# Refining a helical minibinder against a streptococcal cyclophilin-like domain

A phenylalanine, set in a strand between a cysteine and a lysine, marked the binding site on the target, a cyclophilin-like domain-containing protein from Streptococcus. All structures and binding outcomes here were computed from models of the complex, not measured.

Target sequence: MAFLVTIAGESFELILENNASAKAFAKLLPLELDMADVNGNEKFYLLADHLPRKEKCSCSIKTGDLLLCQTNELTFFYDDCKTCFKYTYLGHIKDTTNFSKSMAGKNVTVVFEEK

Starting binder, 74 residues: GKVSEEQLEKVEEELKEIINIMYISLKEEVKELFSDYSEEEQEEVVKELYKEQIARRAPSIADQLIKAVEKANQ

In silico complex, binder last:
């Protein structure tokens, strides 16, 4: 399924995974979230809804990965990083050209919607 | 709108509850992932992961709670 992510007027295609967690996330759309910067490499939002989780060790995170920590901690990485923490993989940005630039700054409004 | 002292106290209570839930979940995850470690070793892993996953997110959670109160006051 194809979805649209809009940040500061720039749109990106989001490819969601075919798993229970990503399907539950998709049912929440559209979402407009004021996501906070964390560690200079991710944006974070605590969802009001709890989603199913199926965590894997995410040893190598890529720019554009959309992840869920626990059941409601939405995490959107805009830089590559390595970690051994468990995340549920929700999806990824198809073309990350300019994605990190659009995510730059302290807080950004991220709009998630079906295409 | 402005946030009253009473509203700020409720935000602090909500933040503590959310952090505690995250902490309990972290401990359960460490117990599972590091089941071969002793309890003392598991506690050290929890401390390190707390700093990396919970403590770094706490300010943004607080900001979310305050913004929700500000919007409700409008």
């Amino acid at each position: 399924m194809a979805f649209l992510v809009t940040i500061a007027g720039e749109s990106f295609e989001l490819i969601l995974e075919n798993n229970a967690s990503a399907k539950a996330f998709a049912k929440l759309l559209p979402l407009e979230l004021d996501m906070a910067d964390v560690n200079g490499n991710e944006k974070f939002y605590l969802l009001a809804d709890h989603l199913p989780r199926k965590e894997k060790c995410s040893c190598s995170i890529k720019t554009g990965d959309l992840l869920l920590c626990q059941t409601n901690e939405l995490t959107f990485f805009y830089d590559d990083c390595k970690t051994c923490f468990k995340y549920t993989y929700l999806g990824h940005i198809k073309d990350t050209t300019n994605f990190s630039k659009s995510m730059a700054g302290k807080n950004v409004t991220v709009v998630f919607e079906e295409k | 709108g402005k946030v009253s002292e009473e509203q700020l106290e409720k935000v602090e209570e909500e933040l503590k509850e959310i952090i505690n839930i995250m902490y309990i979940s972290l401990k359960e995850e460490v117990k599972e992932l590091f089941s071969d470690y002793s309890e003392e070793e598991q506690e050290e892993v929890v401390k390190e992961l707390y700093k990396e996953q919970i403590a770094r997110r706490a300010p943004s959670i607080a900001d979310q709670l305050i913004k929700a109160v500000e919007k409700a006051n409008q």

Binder helix 1 ran past target Leu46, Gln70 and Lys86, while helix 2 met Val38, Phe44 and that phenylalanine, Phe85. Each variant was made from, and compared with, the best design so far, called the template.

## 1. Arg57Trp

Binder Arg57, in helix 2, lay against target Val38 and Phe44 and formed a salt bridge with Glu42. With tryptophan there, the variant was predicted to bind worse. No reliable binding arrangement emerged, but a bulky neutral ring probably made a poor substitute for a flexible cation.

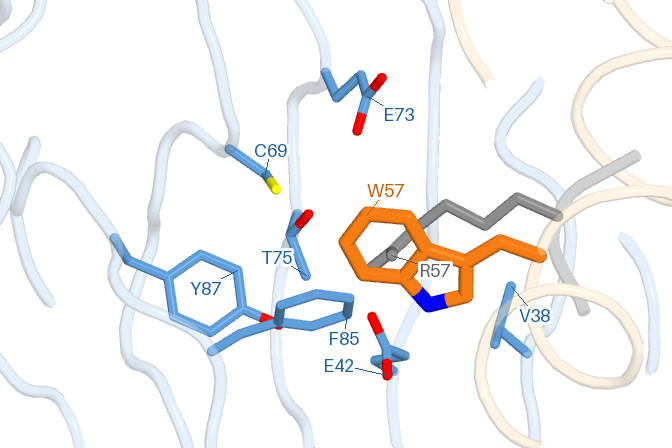
Arg57Trp, with the old side chain gray, the new one orange, and target residues including Val38 and Glu42 blue. Each close-up shows one of several predicted models, with close polar atoms joined by dashes; some don't hold up in repeat predictions, and the text doesn't count them.

## 2. Gln53Met

Gln53 in binder helix 2 only grazed target Cys69, Phe85 and Tyr87. Methionine scored below the template. The complex could not be modelled with confidence, and glutamine's faint contacts did not explain the loss.

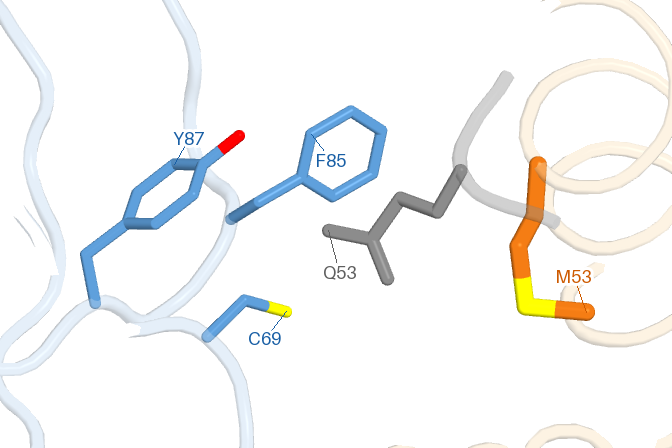
Gln53Met laid onto the earlier pose, beside target Cys69, Phe85 and Tyr87.

## 3. Leu49Asp

Aspartate replaced binder Leu49, a helix 2 residue resting on target Phe85. The variant came out behind in the prediction, with its placement uncertain. A short, charged side chain was presumably ill suited to covering an aromatic ring.

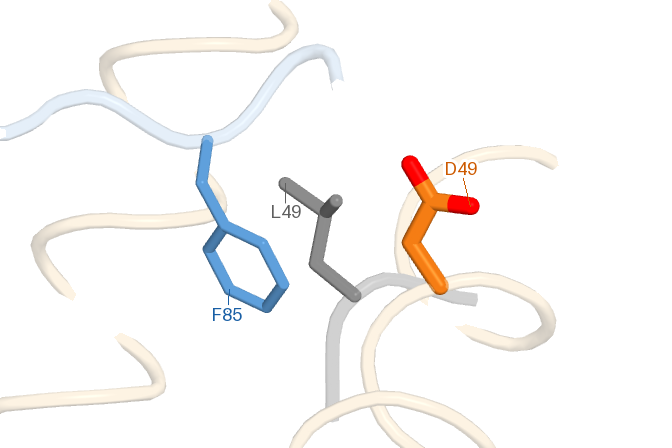
Leu49Asp beside target Phe85.

## 4. Glu29Tyr

In helix 1, binder Glu29 hydrogen-bonded to target Gln70 but sat near the like charge of Glu55. Tyrosine scored about level with the template and was not kept. Its ring met target Glu55, Phe85 and Lys86, and it hydrogen-bonded to the Lys86 backbone. The cost of fitting a large ring may have offset the relief from repulsion.

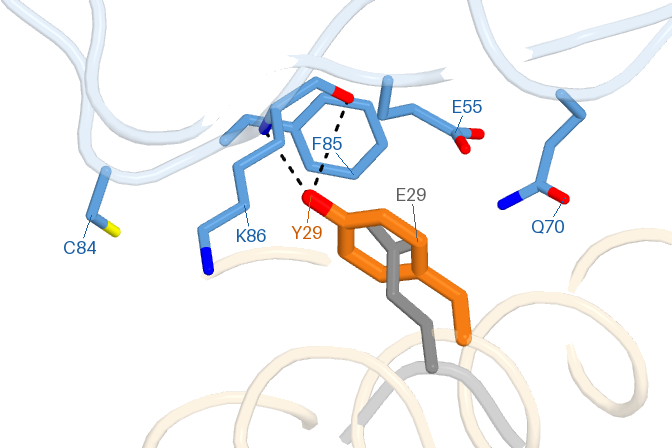
Glu29Tyr among target Glu55, Gln70, Phe85 and Lys86.

## 5. Glu29Val + Arg57Lys

Two binder residues changed together: Glu29, near target Glu55 and Gln70, and Arg57, which touched Val38, Phe44 and Glu42. The pair was predicted to bind better and became the template.

Val29 rested on target Phe85, while Lys57 kept the Val38 and Phe44 contacts and paired with Glu73. Binder Leu33 reached target Cys84, and binder Leu49 left Phe85. Trading a repelled charge for nonpolar contact plausibly helped, but this variant could not apportion the credit.

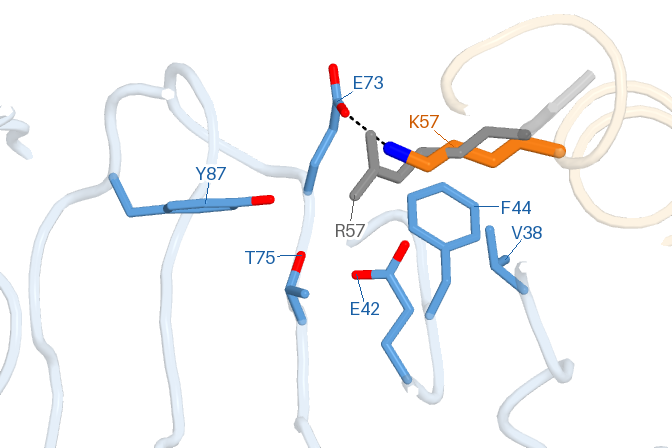
Arg57Lys among target Val38, Glu42, Phe44 and Glu73.

## 6. Met22Leu

Binder Met22, in helix 1, leaned on target Glu73. Leucine scored far below the template and gave no dependable model of the complex. Although the two are similar in size, leucine branches, and this spot may have needed methionine's slender, flexible chain.

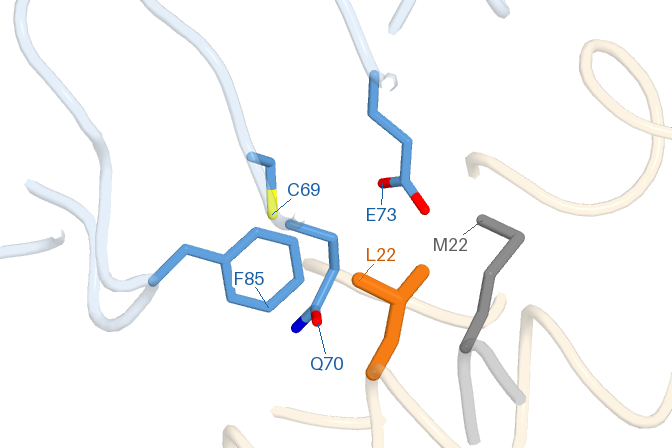
Met22Leu near target Gln70, Glu73 and Phe85.

## 7. Ile21Ala

Ile21 in binder helix 1 had no lasting contact with the target. Trimmed to alanine, it came out far ahead in the prediction and was carried forward.

The binder shifted, and its Ala21 backbone hydrogen-bonded to target Gln70. Binder Met22 gained target Phe85, Val29 gained target Cys57, and Glu28 took over from Glu32 as the partner of target Lys86. Binder Lys57 and Ile61 lost target Glu73 and Leu46, respectively. Removing bulk probably let the helix settle more favorably.

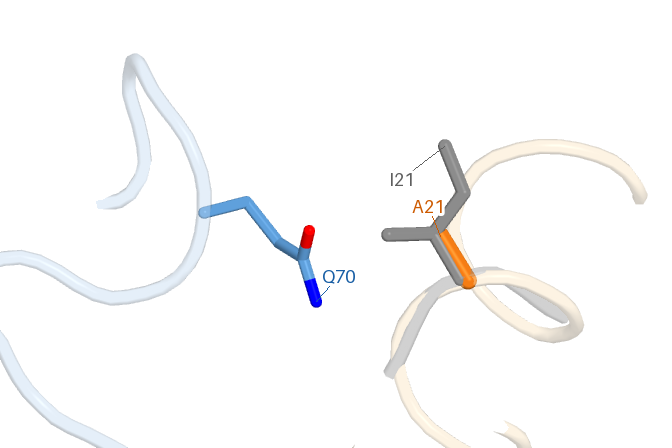
Ile21Ala beside target Gln70, with the old binder laid onto the new pose.

## 8. Ser25Ala + Leu26Ile

On helix 1, binder Ser25 hydrogen-bonded to target Gln70, and its neighbor Leu26 touched target Phe85. The double replacement was predicted to bind far worse.

Ala25 merely rested on Gln70, and Ile26 found no steady partner. The binder moved, losing the new contacts of its Ala21, Met22 and Glu28 while recovering some older ones. The missing hydroxyl, the altered branching or both could have been responsible.

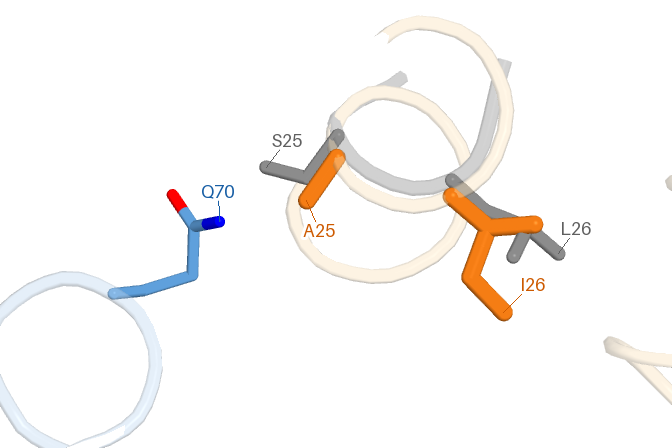
Ser25Ala + Leu26Ile near target Gln70, with the old binder laid onto the new pose.

## 9. Lys57Arg

Binder Lys57 now touched target Val38 and paired with Glu42. Restoring arginine scored below the template. It kept both contacts and reached target Phe85, but binder Met22 and Leu26 lost that ring and Ser25 lost target Gln70. Despite new contacts elsewhere, the broader head group seemed to disturb helix 1.

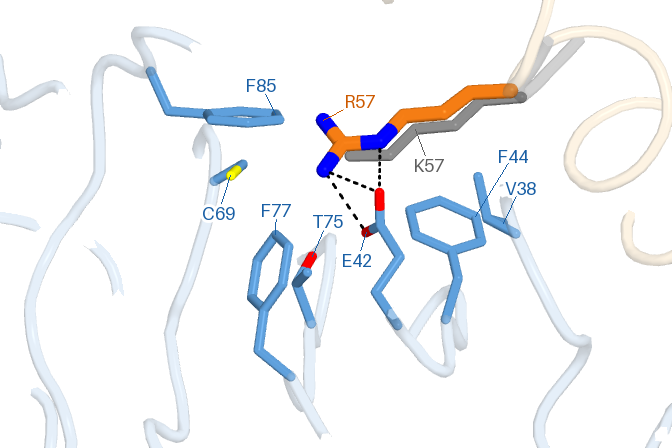
Lys57Arg among target Val38, Glu42 and Phe85.

## 10. Ile61Tyr

Tyrosine took the place of binder Ile61, which sat against target Phe44 from helix 2. The prediction put this variant far behind, without a trustworthy binding geometry. A long, rigid ring may have fitted poorly where a compact aliphatic group had been.

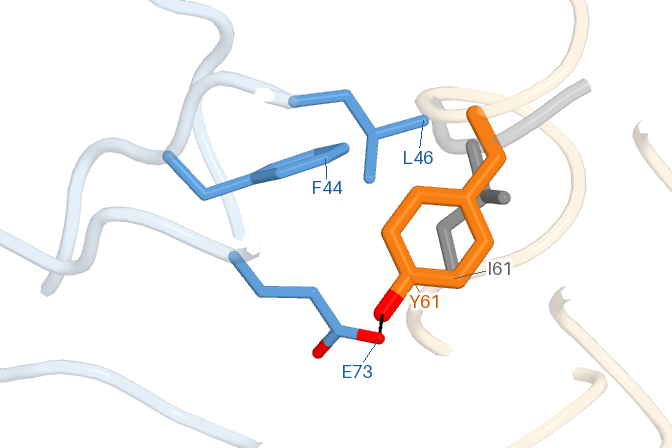
Ile61Tyr beside target Phe44, Leu46 and Glu73.

## 11. Lys57Asn

Binder Lys57, the partner of target Val38 and Glu42, became asparagine. The variant was predicted to bind far worse and could not be placed reliably. Short and neutral, asparagine likely supplied neither the reach nor the charge that lysine and arginine shared.

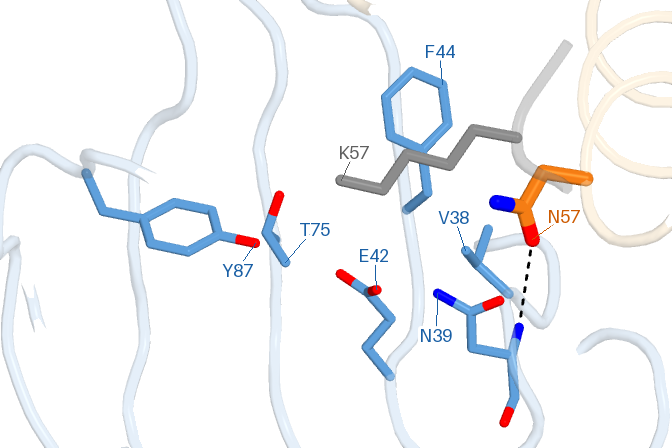
Lys57Asn near target Val38, Glu42 and Phe44.

## 12. Ser60Ile

Ser60 in binder helix 2 only brushed target Ala36, Asp37, Val38 and Phe44. Isoleucine scored above the template and was kept. It nestled against target Ala36 and Phe44, although binder Met22 lost target Phe85. The larger nonpolar side chain probably covered a hydrophobic patch that serine had left open.

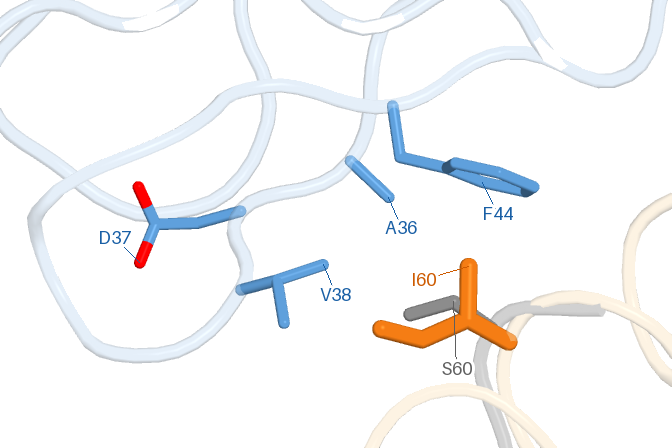
Ser60Ile among target Ala36, Asp37, Val38 and Phe44.

## 13. Val29Tyr

By now binder Val29 was tucked among target Cys57, Cys84, Phe85 and Lys86. Tyrosine came out far behind in the prediction. It retained all but Lys86, while binder Leu33 lost target Cys57 and binder Gln53 lost its hydrogen bond to target Thr83. The ring was probably too large to fit without displacing its neighbors.

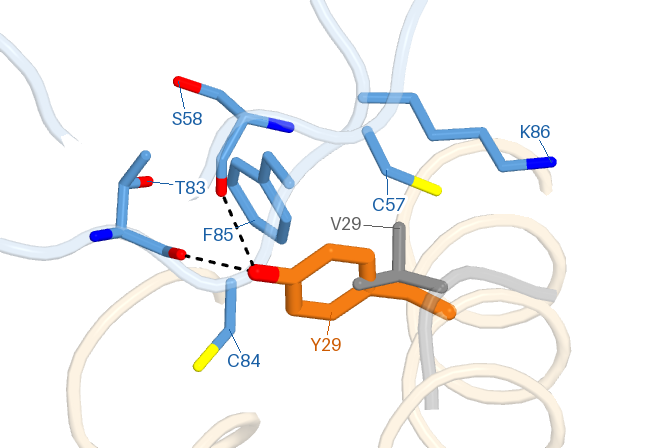
Val29Tyr among target Cys57, Cys84, Phe85 and Lys86.

## 14. Ile61Trp

Binder Ile61, still against target Phe44, became tryptophan. This variant was predicted to bind worse. Trp61 kept Phe44 and hydrogen-bonded to target Glu73, but binder Met22, Gln53 and Lys57 lost contacts with target Glu73, Thr83 and Phe44, respectively. As with tyrosine, an aromatic shape appeared to suit this position poorly.

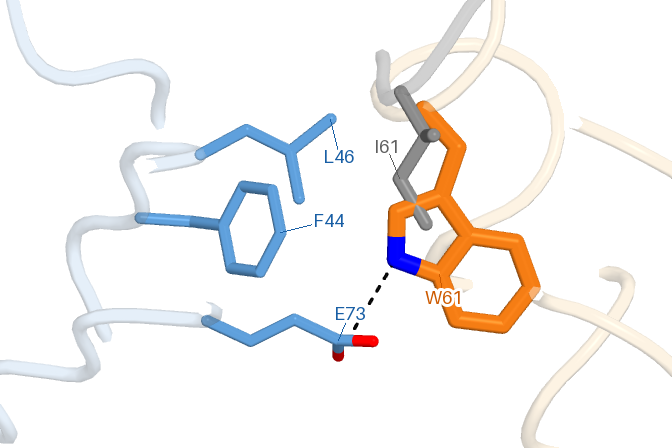
Ile61Trp beside target Phe44, Leu46 and Glu73.

## 15. Val29Glu

Glutamate returned in place of binder Val29, which touched target Cys57 and Cys84 through Lys86. It scored far below the template.

Glu29 lay against target Cys84 and formed a salt bridge with Lys86, as did binder Glu32. However, binder Glu28 lost that partner, and Ala21 lost target Gln70. The new ion pairs apparently could not replace valine's nonpolar fit against target Cys57 and Phe85.

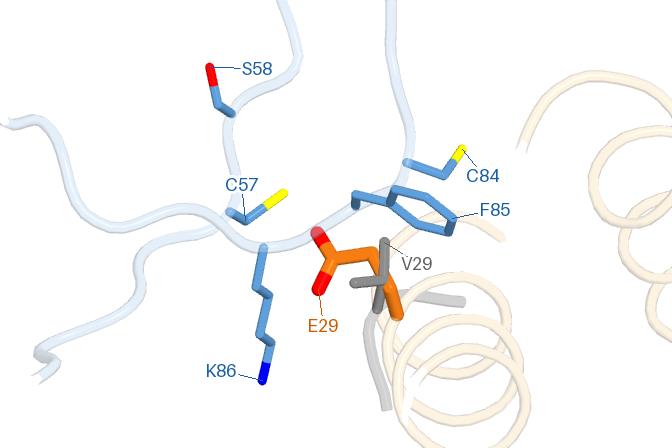
Val29Glu among target Cys57, Cys84, Phe85 and Lys86.

## 16. Gln53Pro

In this template, binder Gln53 hydrogen-bonded to target Thr83 and touched Phe85. With proline, the variant was predicted to bind far worse. Only the Phe85 contact survived, and binder Met22, Val29 and Leu33 each lost a partner. The missing hydrogen bond likely mattered, perhaps compounded by proline distorting the helix.

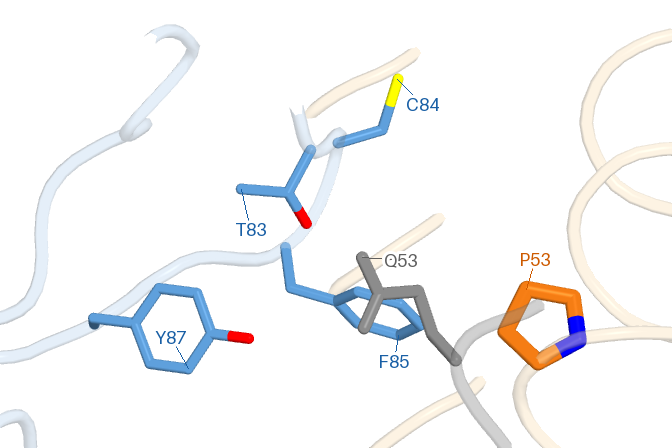
Gln53Pro near target Thr83 and Phe85.

## 17. Ser25Glu + Gln53Ile

Both of these binder residues made hydrogen bonds, Ser25 to target Gln70 and Gln53 to target Thr83. Replacing them together left the variant behind in the prediction.

Glu25 kept the Gln70 bond, touched target Lys86 and paired with target Arg53, but approached the negative Glu55. Ile53 held target Phe85 without the Thr83 bond, and binder Met22 left target Glu73. Repulsion or the lost bond could have explained the result, but neither was isolated.

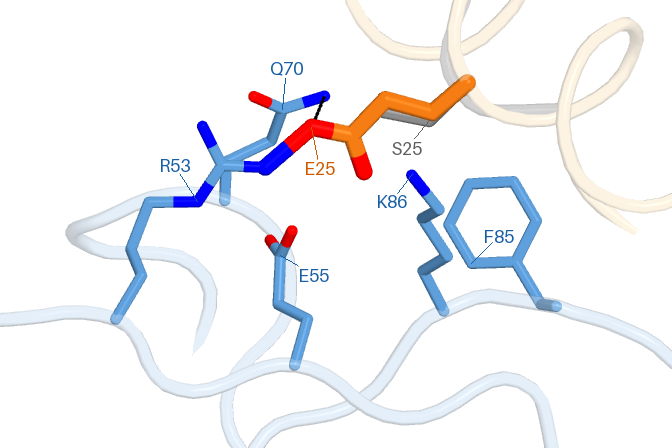
Ser25Glu among target Arg53, Glu55, Gln70 and Lys86.

## 18. Arg56Pro

Binder Arg56, in helix 2, lay along target Asn39 and hydrogen-bonded to it. Proline scored above the template and was retained. It only skimmed target Val38 and Asn39, so the contacts did not explain the gain. An effect on backbone shape was one possibility.

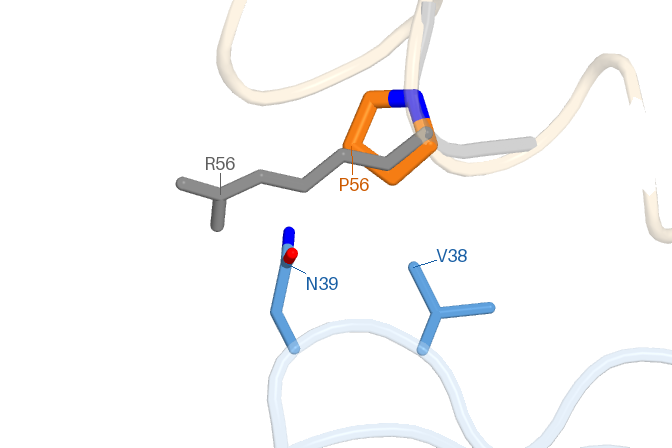
Arg56Pro beside target Val38 and Asn39.

## The final design and what the target favored

Variant 18 was the best overall and was predicted to bind far better than the start. It carried Ile21Ala + Glu29Val + Arg56Pro + Arg57Lys + Ser60Ile, and its interface was modelled with confidence.

Final binder: GKVSEEQLEKVEEELKEIINAMYISLKEVVKELFSDYSEEEQEEVVKELYKEQIAPKAPIIADQLIKAVEKANQ

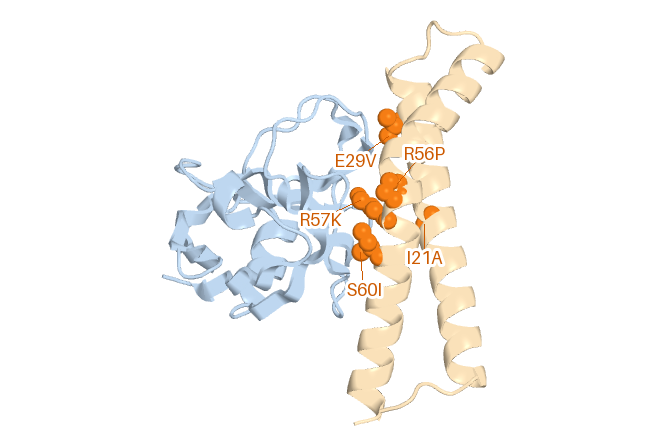
The final complex, with the target pale blue, the binder pale orange, and side chains differing from the start as orange spheres.

On binder helix 1, the predictions favored a small alanine at 21 and serine at 25, both hydrogen-bonded to target Gln70, and flexible methionine at 22 against target Glu73. Leucine at 26 and compact valine at 29 covered target Phe85, with binder Glu28 pairing with the adjacent Lys86. Positions 25 and 26 were changed only in double replacements, so their individual roles stayed less certain.

On helix 2, they favored glutamine at 53 for target Thr83, proline at 56, and lysine at 57 for target Glu42. Isoleucines at 60 and 61 covered target Phe44, while the untested binder Gln64 bonded to the target's backbone.

The predictions argued against aromatic rings at binder positions 29, 57 and 61, acids at 29 and 49, leucine at 22, and giving up the amide at 53 or the charge at 57. Overall, they favored snug aliphatic cover for the target's two phenylalanines, with the surrounding polar contacts left intact.